# Designing a minibinder against an Eco29kI family restriction endonuclease

The target is an Eco29kI family restriction endonuclease from Cyanobacteriota.

Target sequence: MPLEVFQAPPTLRDQLIEFQTRQHCYPLTELEELKEELAGYVGVYLLYYGGEFPLYSAITYTNQNSCCLPIYIGKAENPGKRTGTGTITGGLIGRLREHRNSIRQANNLNVADFHFTVVAMAVDLVAWGESVLIRHFRPVWCSIISGFGIHAPGKGRSLQMRSLWDEIHSGRSFATLLPANPITISNLQPQVTQHCQKLCVHLGCPCLGGDNKI

Starting design, a 92-residue minibinder: MPRRWPFSREEYRKFRELIEIIREEGRRRRGPLSEEEVIELAREAHRELGLNKRFLRSMREEIRYEAKASGLSDEEKKELLRRALEELMRRS

Predicted structure:
Amino acid sequence: MPLEVFQAPPTLRDQLIEFQTRQHCYPLTELEELKEELAGYVGVYLLYYGGEFPLYSAITYTNQNSCCLPIYIGKAENPGKRTGTGTITGGLIGRLREHRNSIRQANNLNVADFHFTVVAMAVDLVAWGESVLIRHFRPVWCSIISGFGIHAPGKGRSLQMRSLWDEIHSGRSFATLLPANPITISNLQPQVTQHCQKLCVHLGCPCLGGDNKI
Amino acid sequence: MPRRWPFSREEYRKFRELIEIIREEGRRRRGPLSEEEVIELAREAHRELGLNKRFLRSMREEIRYEAKASGLSDEEKKELLRRALEELMRRS
């Protein structure tokens, strides 16, 4: 007999998705202004792209009015810590700082083109909440262009080749010594565009190329 | 309203122009812009591009980073990022 699998009620997932729509969308350039506010919380963060990198034109179109389709989703399961000098490190702010630095290092991205939301939740819910939101949004940097989150020490012995992310957005120093990834932007463009076209209808967001369709 | 972008698309486009100016100047001189040059760029952006002070304040950490990083090698940028933060301009 197959094992019976416990399922969370569907309404809990729907409540989380609704809850995340009520969170303020902040410019990533304002991250340091939020450090005290974020320090006491754990949860999920969502990054949104609105710039002019051609590969992401469908994402930018979808986000033209609001933070609607995130490009990346991640989590922090530990709160931030105040050091002996009063600096806040780790937690949500620490994760977002690492990502801001990755974006700063990329030759073809600008931090000013990014915004973020935070979904604070009980610590026991964080991993589940991240999974729910990733399955709901299927962010391009989680599903198609992987490697953005790879910058933590200790993961790297499996890396024999530059990640897709580091191939497309060159500049991170740890990746410059790795062998090139053979994937090209022209190979990825149809996948990214089609991916976003499928999602934007479901999300109720602007759809590139969706005018006058039935 | 919490989900709306806080600034107009035109403001973001003008800001990308400003960032390219900073990068080009850093390449030309092979070095970072000074604190005084950053302040003057912010004043010029207000006068010439129509970028308001609230927008420029929101972007100031990134303006400061780009000014310091312009013209630097990848290794020098890594060192700059390591020294990160908390280092607000001595005066505003």
């Amino acid at each position: 007999m197959p094992l019976e699998v416990f399922q969370a009620p569907p309404t809990l997932r729907d409540q989380l998705i609704e809850f995340q729509t009520r969170q303020h969308c902040y410019p990533l350039t304002e991250l340091e202004e939020l450090k005290e506010e974020l320090a006491g919380y754990v949860g999920v963060y969502l990054l949104y792209y609105g710039g002019e990198f051609p590969l992401y034109s469908a994402i930018t179109y979808t986000n033209q009015n609001s933070c609607c389709l995130p490009i990346y989703i991640g989590k922090a399961e530990n709160p931030g810590k105040r050091t002996g000098t009063g600096t806040i490190t780790g937690g949500l702010i620490g994760r977002l700082r690492e990502h801001r630095n990755s974006i700063r290092q990329a030759n073809n991205l600008n931090v000013a083109d990014f915004h973020f939301t935070v979904v604070a939740m009980a610590v026991d819910l964080v991993a589940w909440g991240e999974s729910v939101l990733i399955r709901h949004f299927r962010p391009v940097w989680c599903s198609i262009i992987s490697g953005f989150g790879i910058h933590a020490p200790g993961k790297g012995r499996s890396l024999q080749m530059r990640s897709l992310w580091d191939e497309i957005h060159s500049g991170r120093s740890f990746a410059t010594l790795l062998p090139a990834n053979p994937i090209t932007i022209s190979n990825l463009q149809p996948q990214v565009t089609q991916h976003c076209q499928k999602l934007c209808v479901h999300l109720g967001c602007p759809c590139l190329g969706g005018d006058n369709k039935i | 309203m919490p989900r709306r972008w806080p600034f107009s698309r035109e403001e973001y486009r003008k800001f990308r122009e400003l960032i390219e100016i900073i990068r080009e100047e850093g390449r030309r001189r092979r070095g970072p812009l000074s604190e005084e040059e950053v302040i003057e760029l912010a004043r010029e952006a207000h006068r010439e591009l129509g970028l308001n002070k609230r927008f420029l304040r929101s972007m100031r950490e990134e303006i400061r980073y780009e000014a310091k990083a312009s013209g630097l090698s990848d290794e020098e940028k890594k060192e700059l990022l390591r020294r990160a933060l908390e280092e607000l301009m001595r005066r505003s």

Every structure and every outcome described here is computed by a structure prediction model, and none has been confirmed by experiment.

## 1. F15L + R23Y

The starting design is the first working design. Both substitutions fall on its first helix. Phe15 packs against the target's Ala112, and Arg23 hydrogen-bonds to the target's Asn110.

F15L + R23Y is predicted to weaken binding to the target by a large margin, so the working design stays as it is. The model no longer places the binder with confidence, leaving no new contacts to read. Leucine is smaller than phenylalanine and tyrosine lacks arginine's charge, so either loss may contribute.

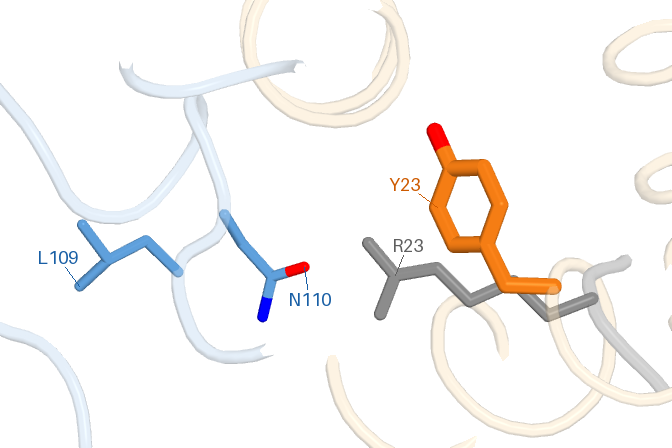
Close-up of R23Y laid onto the earlier design's pose, with the old side chain in gray, the new one in orange and the target's Leu109 and Asn110 in blue. Dashes in these pictures mark polar contacts in a single prediction; some don't hold up in repeat predictions, and the text doesn't count them.

## 2. P2S + Y12W

Pro2, in the N-terminal loop, packs on the target's His24 and pairs backbone to backbone with Cys25. Tyr12, on helix 1, both packs on and hydrogen-bonds to the target's His115.

Within the binder, the P2S + Y12W change is predicted to decrease affinity for the target sharply. The working design is kept. The variant has no reliable pose. Tryptophan keeps an aromatic ring but is bulkier and lacks tyrosine's hydroxyl, which may cost the contact with His115.

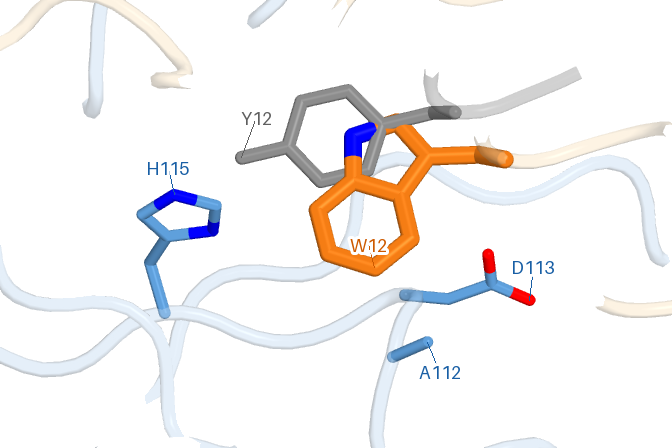
Close-up of Y12W, with the target's Ala112, Asp113 and His115.

## 3. R23T + Y65I

Arg23 is the helix 1 residue that hydrogen-bonds to the target's Asn110. Tyr65, on helix 3, packs on the target's Arg104.

A note on R23T + Y65I: it is predicted to weaken affinity for the target greatly, and the working design is unchanged. The binder's placement becomes uncertain. Threonine is much shorter than arginine, and isoleucine has no aromatic ring to set against Arg104; the pair doesn't show which matters more.

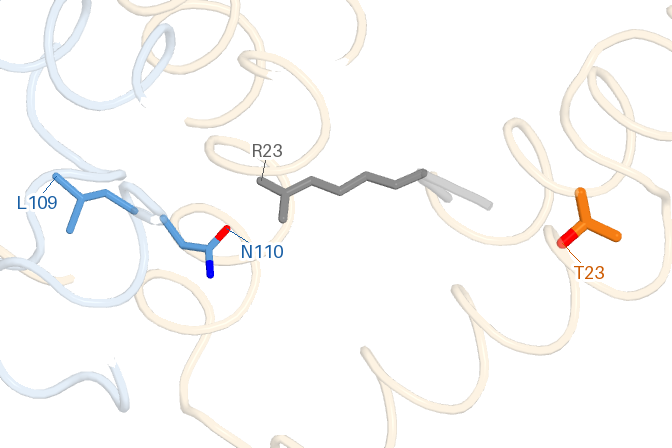
Close-up of R23T laid onto the earlier design's pose, with the target's Leu109 and Asn110.

## 4. P2R + R9A

Pro2 sits in the loop against the target's His24 and Cys25. Arg9, at the start of helix 1, packs on Gln64, and its side chain hydrogen-bonds to the backbone of Gly50, Asn63 and Gln64.

The P2R + R9A variant's grip on the target is predicted to be much looser than before, so it is not carried forward. No trustworthy interface remains to describe. Alanine cannot make arginine's side-chain hydrogen bonds, a likely part of the loss.

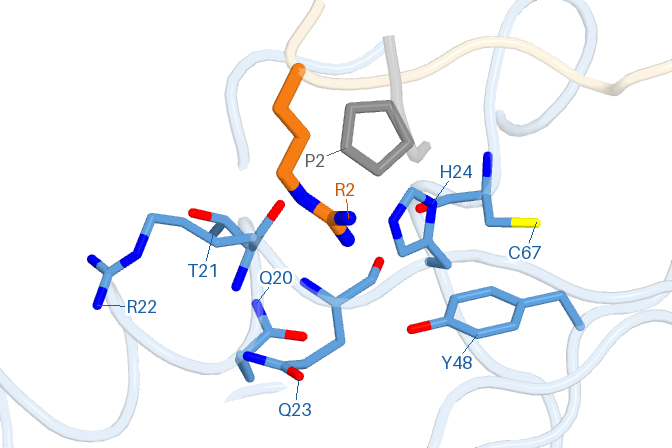
Close-up of P2R laid onto the earlier design's pose, with the target's Gln20, Thr21, Arg22, Gln23, His24, Tyr48 and Cys67.

## 5. Y12S + E62K

Tyr12 packs on and hydrogen-bonds to the target's His115. Glu62, on helix 3, packs on Thr29 and Val111 and forms a salt bridge with the target's Arg104.

Y12S + E62K is predicted to weaken binding to the target severely. The working design remains in place. The model cannot settle on a pose. Lysine would set a positive charge near Arg104 where there was a negative one, so repulsion probably replaces attraction, though the loss of tyrosine's ring may also count.

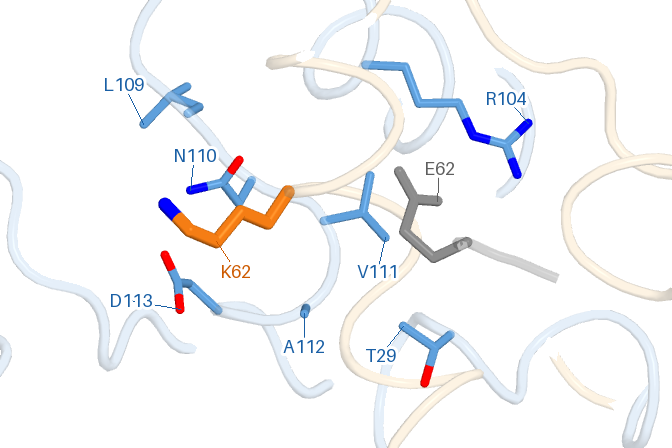
Close-up of E62K laid onto the earlier design's pose, with the target's Thr29, Arg104, Leu109, Asn110, Val111, Ala112 and Asp113.

## 6. I19M + M59F

Ile19, on helix 1, comes only marginally near the target's Asn110. Met59, on helix 3, packs on the target's Thr29.

Within the binder, the I19M + M59F change is predicted to decrease affinity for the target by a wide margin, and the working design stands. The resulting pose is not dependable. All the side chains involved are hydrophobic, and the contacts don't explain so large an effect.

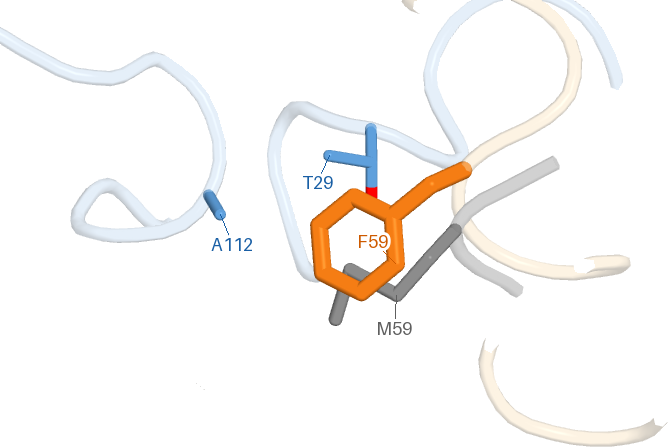
Close-up of M59F, with the target's Thr29 and Ala112.

## 7. Y12L + E20R

Tyr12 again faces the target's His115 from helix 1. Glu20, on the same helix, makes no steady contact with the target.

A note on Y12L + E20R: it is predicted to weaken affinity for the target, a plain loss, and the working design is retained. The variant's interface is not confidently modelled. Leucine is hydrophobic but has neither the ring nor the hydroxyl of tyrosine, which may explain part of the drop.

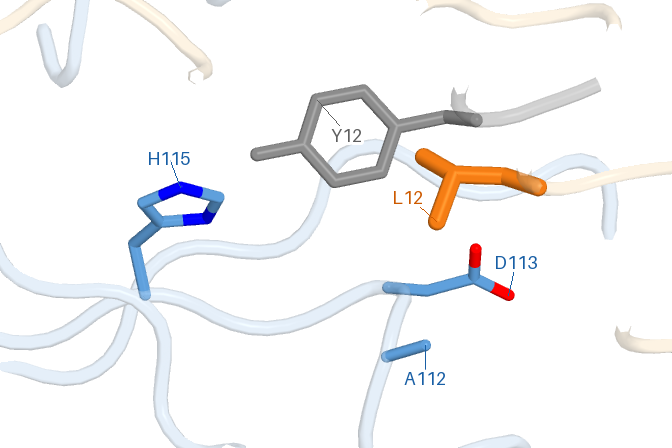
Close-up of Y12L, with the target's Ala112, Asp113 and His115.

## 8. F7M + L85Y

Phe7, in the N-terminal loop, just grazes the target's Glu30. Leu85, on helix 4, has no steady target contact.

The F7M + L85Y variant's grip on the target is predicted to be far looser than before. The working design carries on unaltered. Confidence in the pose is lost. With so little contact at either position beforehand, the interface gives no clear reason.

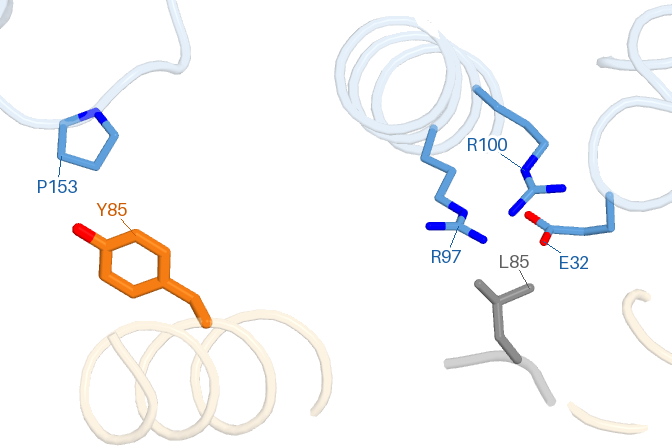
Close-up of L85Y laid onto the earlier design's pose, with the target's Glu32, Arg97, Arg100 and Pro153.

## 9. P6Q + R23H

Pro6, in the loop, packs between the target's Pro27 and His115. Arg23 hydrogen-bonds to the target's Asn110.

P6Q + R23H is predicted to weaken binding to the target strongly, and the working design is not replaced. The model offers no firm placement. Glutamine is more polar than proline, which may suit Pro27 less well, while histidine is shorter than arginine; the two effects can't be separated.

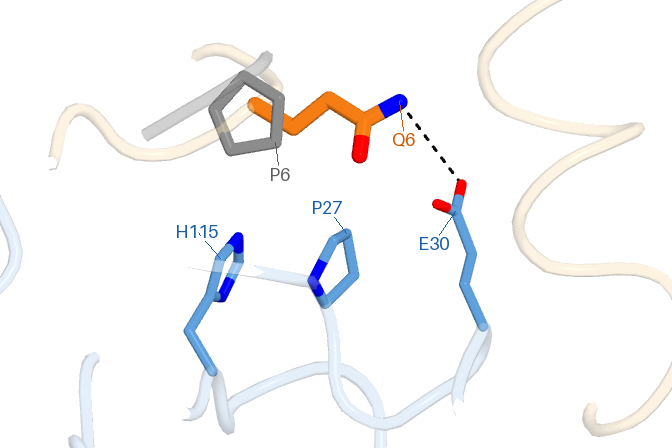
Close-up of P6Q, with the target's Pro27, Glu30 and His115.

## 10. P2A + M59L

Pro2 packs on the target's His24 and pairs with Cys25 through the backbone. Met59 packs on Thr29 from helix 3.

Within the binder, the P2A + M59L change is predicted to decrease affinity for the target substantially. The working design is left alone. No dependable contacts emerge. Alanine offers less surface than proline to His24, but that seems a small change for such a large loss, and the contacts don't settle the matter.

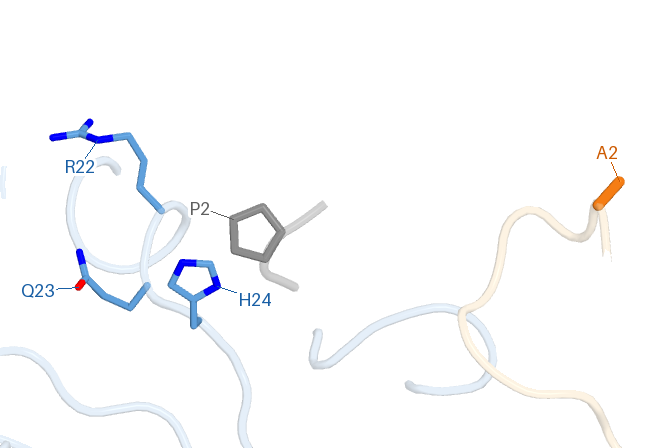
Close-up of P2A laid onto the earlier design's pose, with the target's Arg22, Gln23 and His24.

## 11. Y12L + S58Y

Tyr12 engages the target's His115. Ser58, on helix 3, packs on and hydrogen-bonds to the target's Glu30, and its backbone hydrogen-bonds to Thr29.

A note on Y12L + S58Y: it is predicted to weaken affinity for the target heavily, so the working design persists. The pose is again unreliable. Tyrosine is far larger than serine and may not fit where Ser58 sits close to the target, but the change at Tyr12 could be just as responsible.

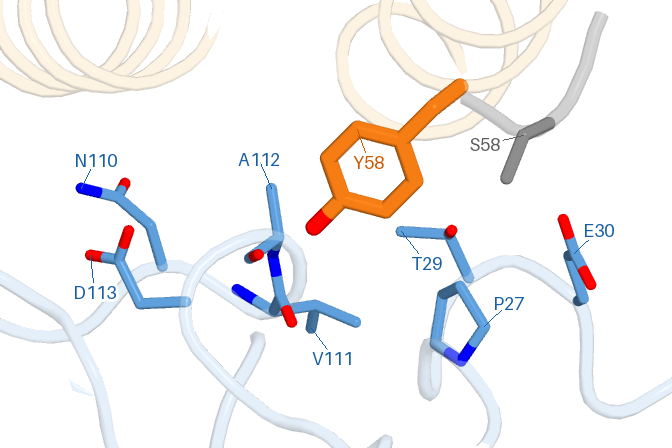
Close-up of S58Y laid onto the earlier design's pose, with the target's Pro27, Thr29, Glu30, Asn110, Val111, Ala112 and Asp113.

## 12. W5H + R16K

Trp5, in the loop, packs on the target's Tyr49, Gly50, Asn63, Ser66 and His115, and its side chain hydrogen-bonds to the backbone of Asn63 and Ser66. Arg16, on helix 1, packs on Glu52 and forms salt bridges with Glu52 and Asp113.

The W5H + R16K variant's grip on the target is predicted to be much looser than before. The working design is kept. Its binding mode can't be read with confidence. Lysine preserves the positive charge, so the smaller ring of histidine is the more obvious deficit, though no variant isolates it.

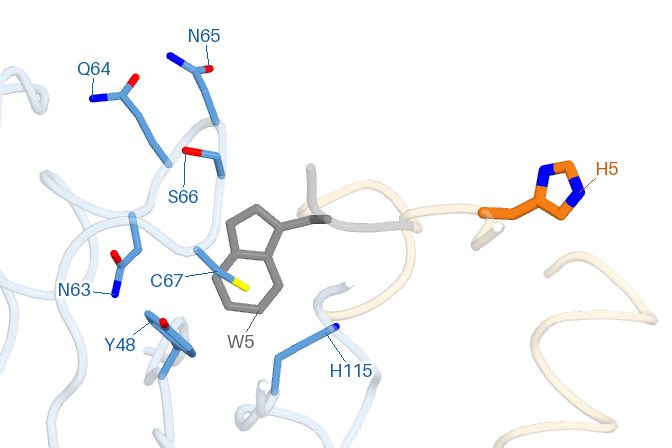
Close-up of W5H laid onto the earlier design's pose, with the target's Tyr48, Asn63, Gln64, Asn65, Ser66, Cys67 and His115.

## 13. W5Y + P6S

These neighbors share the N-terminal loop. Trp5 covers the target surface from Tyr49 to His115, and Pro6 packs on Pro27 and His115.

W5Y + P6S is predicted to weaken binding to the target by a large margin, leaving the working design in place. The model doesn't commit to a pose. Tyrosine is aromatic but smaller than tryptophan, and serine is smaller and more polar than proline, so the loop probably buries less hydrophobic surface.

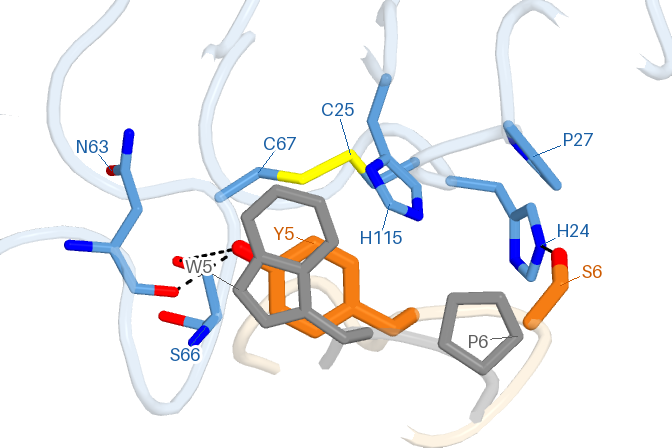
Close-up of W5Y + P6S, with the target's His24, Cys25, Pro27, Asn63, Ser66, Cys67 and His115.

## 14. K78E + R91E

Both substitutions are on helix 4. Lys78 has only a fleeting contact with the target's Ser173, and Arg91 has no steady one.

Within the binder, the K78E + R91E change is predicted to increase affinity for the target greatly, and this variant becomes the working design. Glu78 now hydrogen-bonds to Ser173, through both its backbone and its side chain, and Glu91 comes near Thr83, Gly84 and Thr85. Elsewhere, the binder's Asp74 packs on Gly171, Leu81 on Arg104 and Leu88 on Arg97, while Pro2 loses its backbone bond with Cys25. The target has several arginines in this area, so replacing positive charges with negative ones likely relieves repulsion. The two contributions remain unseparated.

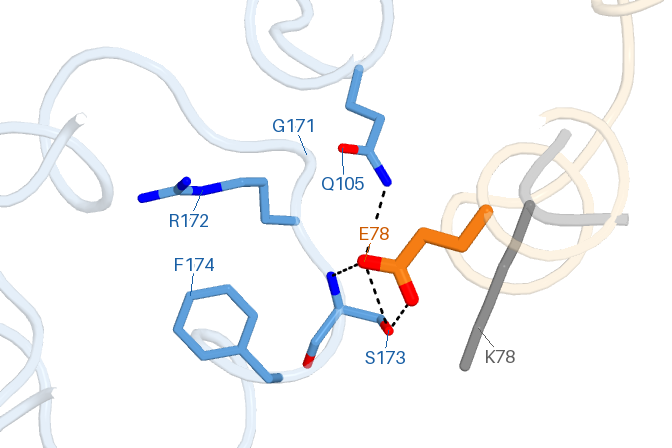
Close-up of K78E, with the target's Gln105, Gly171, Arg172, Ser173 and Phe174.

## 15. N52S + M89E

Asn52 lies in a loop without steady target contact. Met89, on helix 4, only brushes the target's Thr89.

A note on N52S + M89E: it is predicted to improve affinity for the target, a clear gain, and it becomes the working design. Glu89 now packs on the target's Thr89, while Ser52 still touches nothing steadily. A charged side chain may suit this polar residue better than methionine does, but the share owed to N52S is unknown.

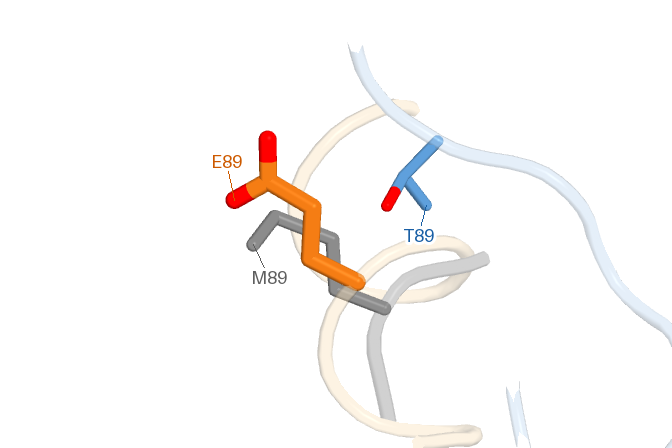
Close-up of M89E, with the target's Thr89.

## 16. I21G + E78V

Ile21, on helix 1, has no steady target contact. Glu78, on helix 4, hydrogen-bonds to the target's Ser173.

The I21G + E78V variant's grip on the target is predicted to be about the same as before, so the working design is not replaced. Val78 packs on Gln105 instead of bonding to Ser173. Arg23 gains a hydrogen bond to the backbone of Leu109, and Ser58 gains one to Thr29. These gains may offset the lost bonds.

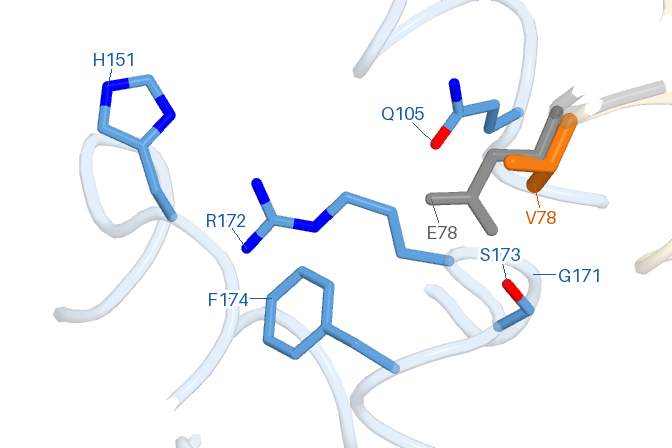
Close-up of E78V, with the target's Gln105, His151, Gly171, Arg172, Ser173 and Phe174.

## The best design

The best design overall is the one reached with N52S + M89E. It carries K78E, R91E, N52S and M89E, and is predicted to bind far better than the starting design.

Final design: MPRRWPFSREEYRKFRELIEIIREEGRRRRGPLSEEEVIELAREAHRELGLSKRFLRSMREEIRYEAKASGLSDEEKEELLRRALEELERES

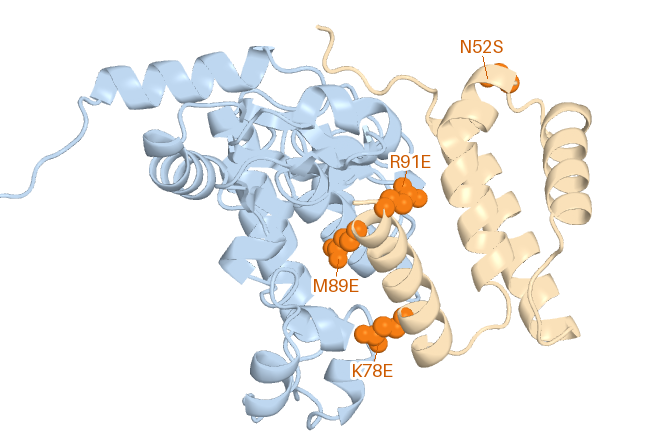
The whole final complex, with the target in pale blue, the binder in pale orange and the side chains that differ from the start as orange spheres.

## What this target wants from a binder

The predictions favor keeping the N-terminal loop and helix 1 intact. Trp5 wants to stay a large aromatic, since neither histidine nor tyrosine holds up in its place. Pro6 favors a compact, nonpolar side chain against Pro27 and His115. Tyr12 does best with both its ring and its hydroxyl facing His115: tryptophan, serine and leucine all accompany losses. Arg23 suits Asn110 better than tyrosine, threonine or histidine, and Arg16 offers positive charge to Glu52 and Asp113. Pro2 also tolerates no tested change, though the reason is unclear.

On helix 3, Glu62 should stay acidic opposite Arg104, Ser58 probably small beside Glu30, and Met59 as it is, for reasons the contacts don't reveal. On helix 4, the predictions favor acidic residues at 89 and 91 and disfavor lysine at 78, where glutamate and valine appear similarly acceptable.

Above all, avoid adding positive charge near the target's arginines or trimming the aromatic contacts around His115. These lessons keep one doubt: every design changes two residues at once, so no single substitution is proven responsible, even in the model.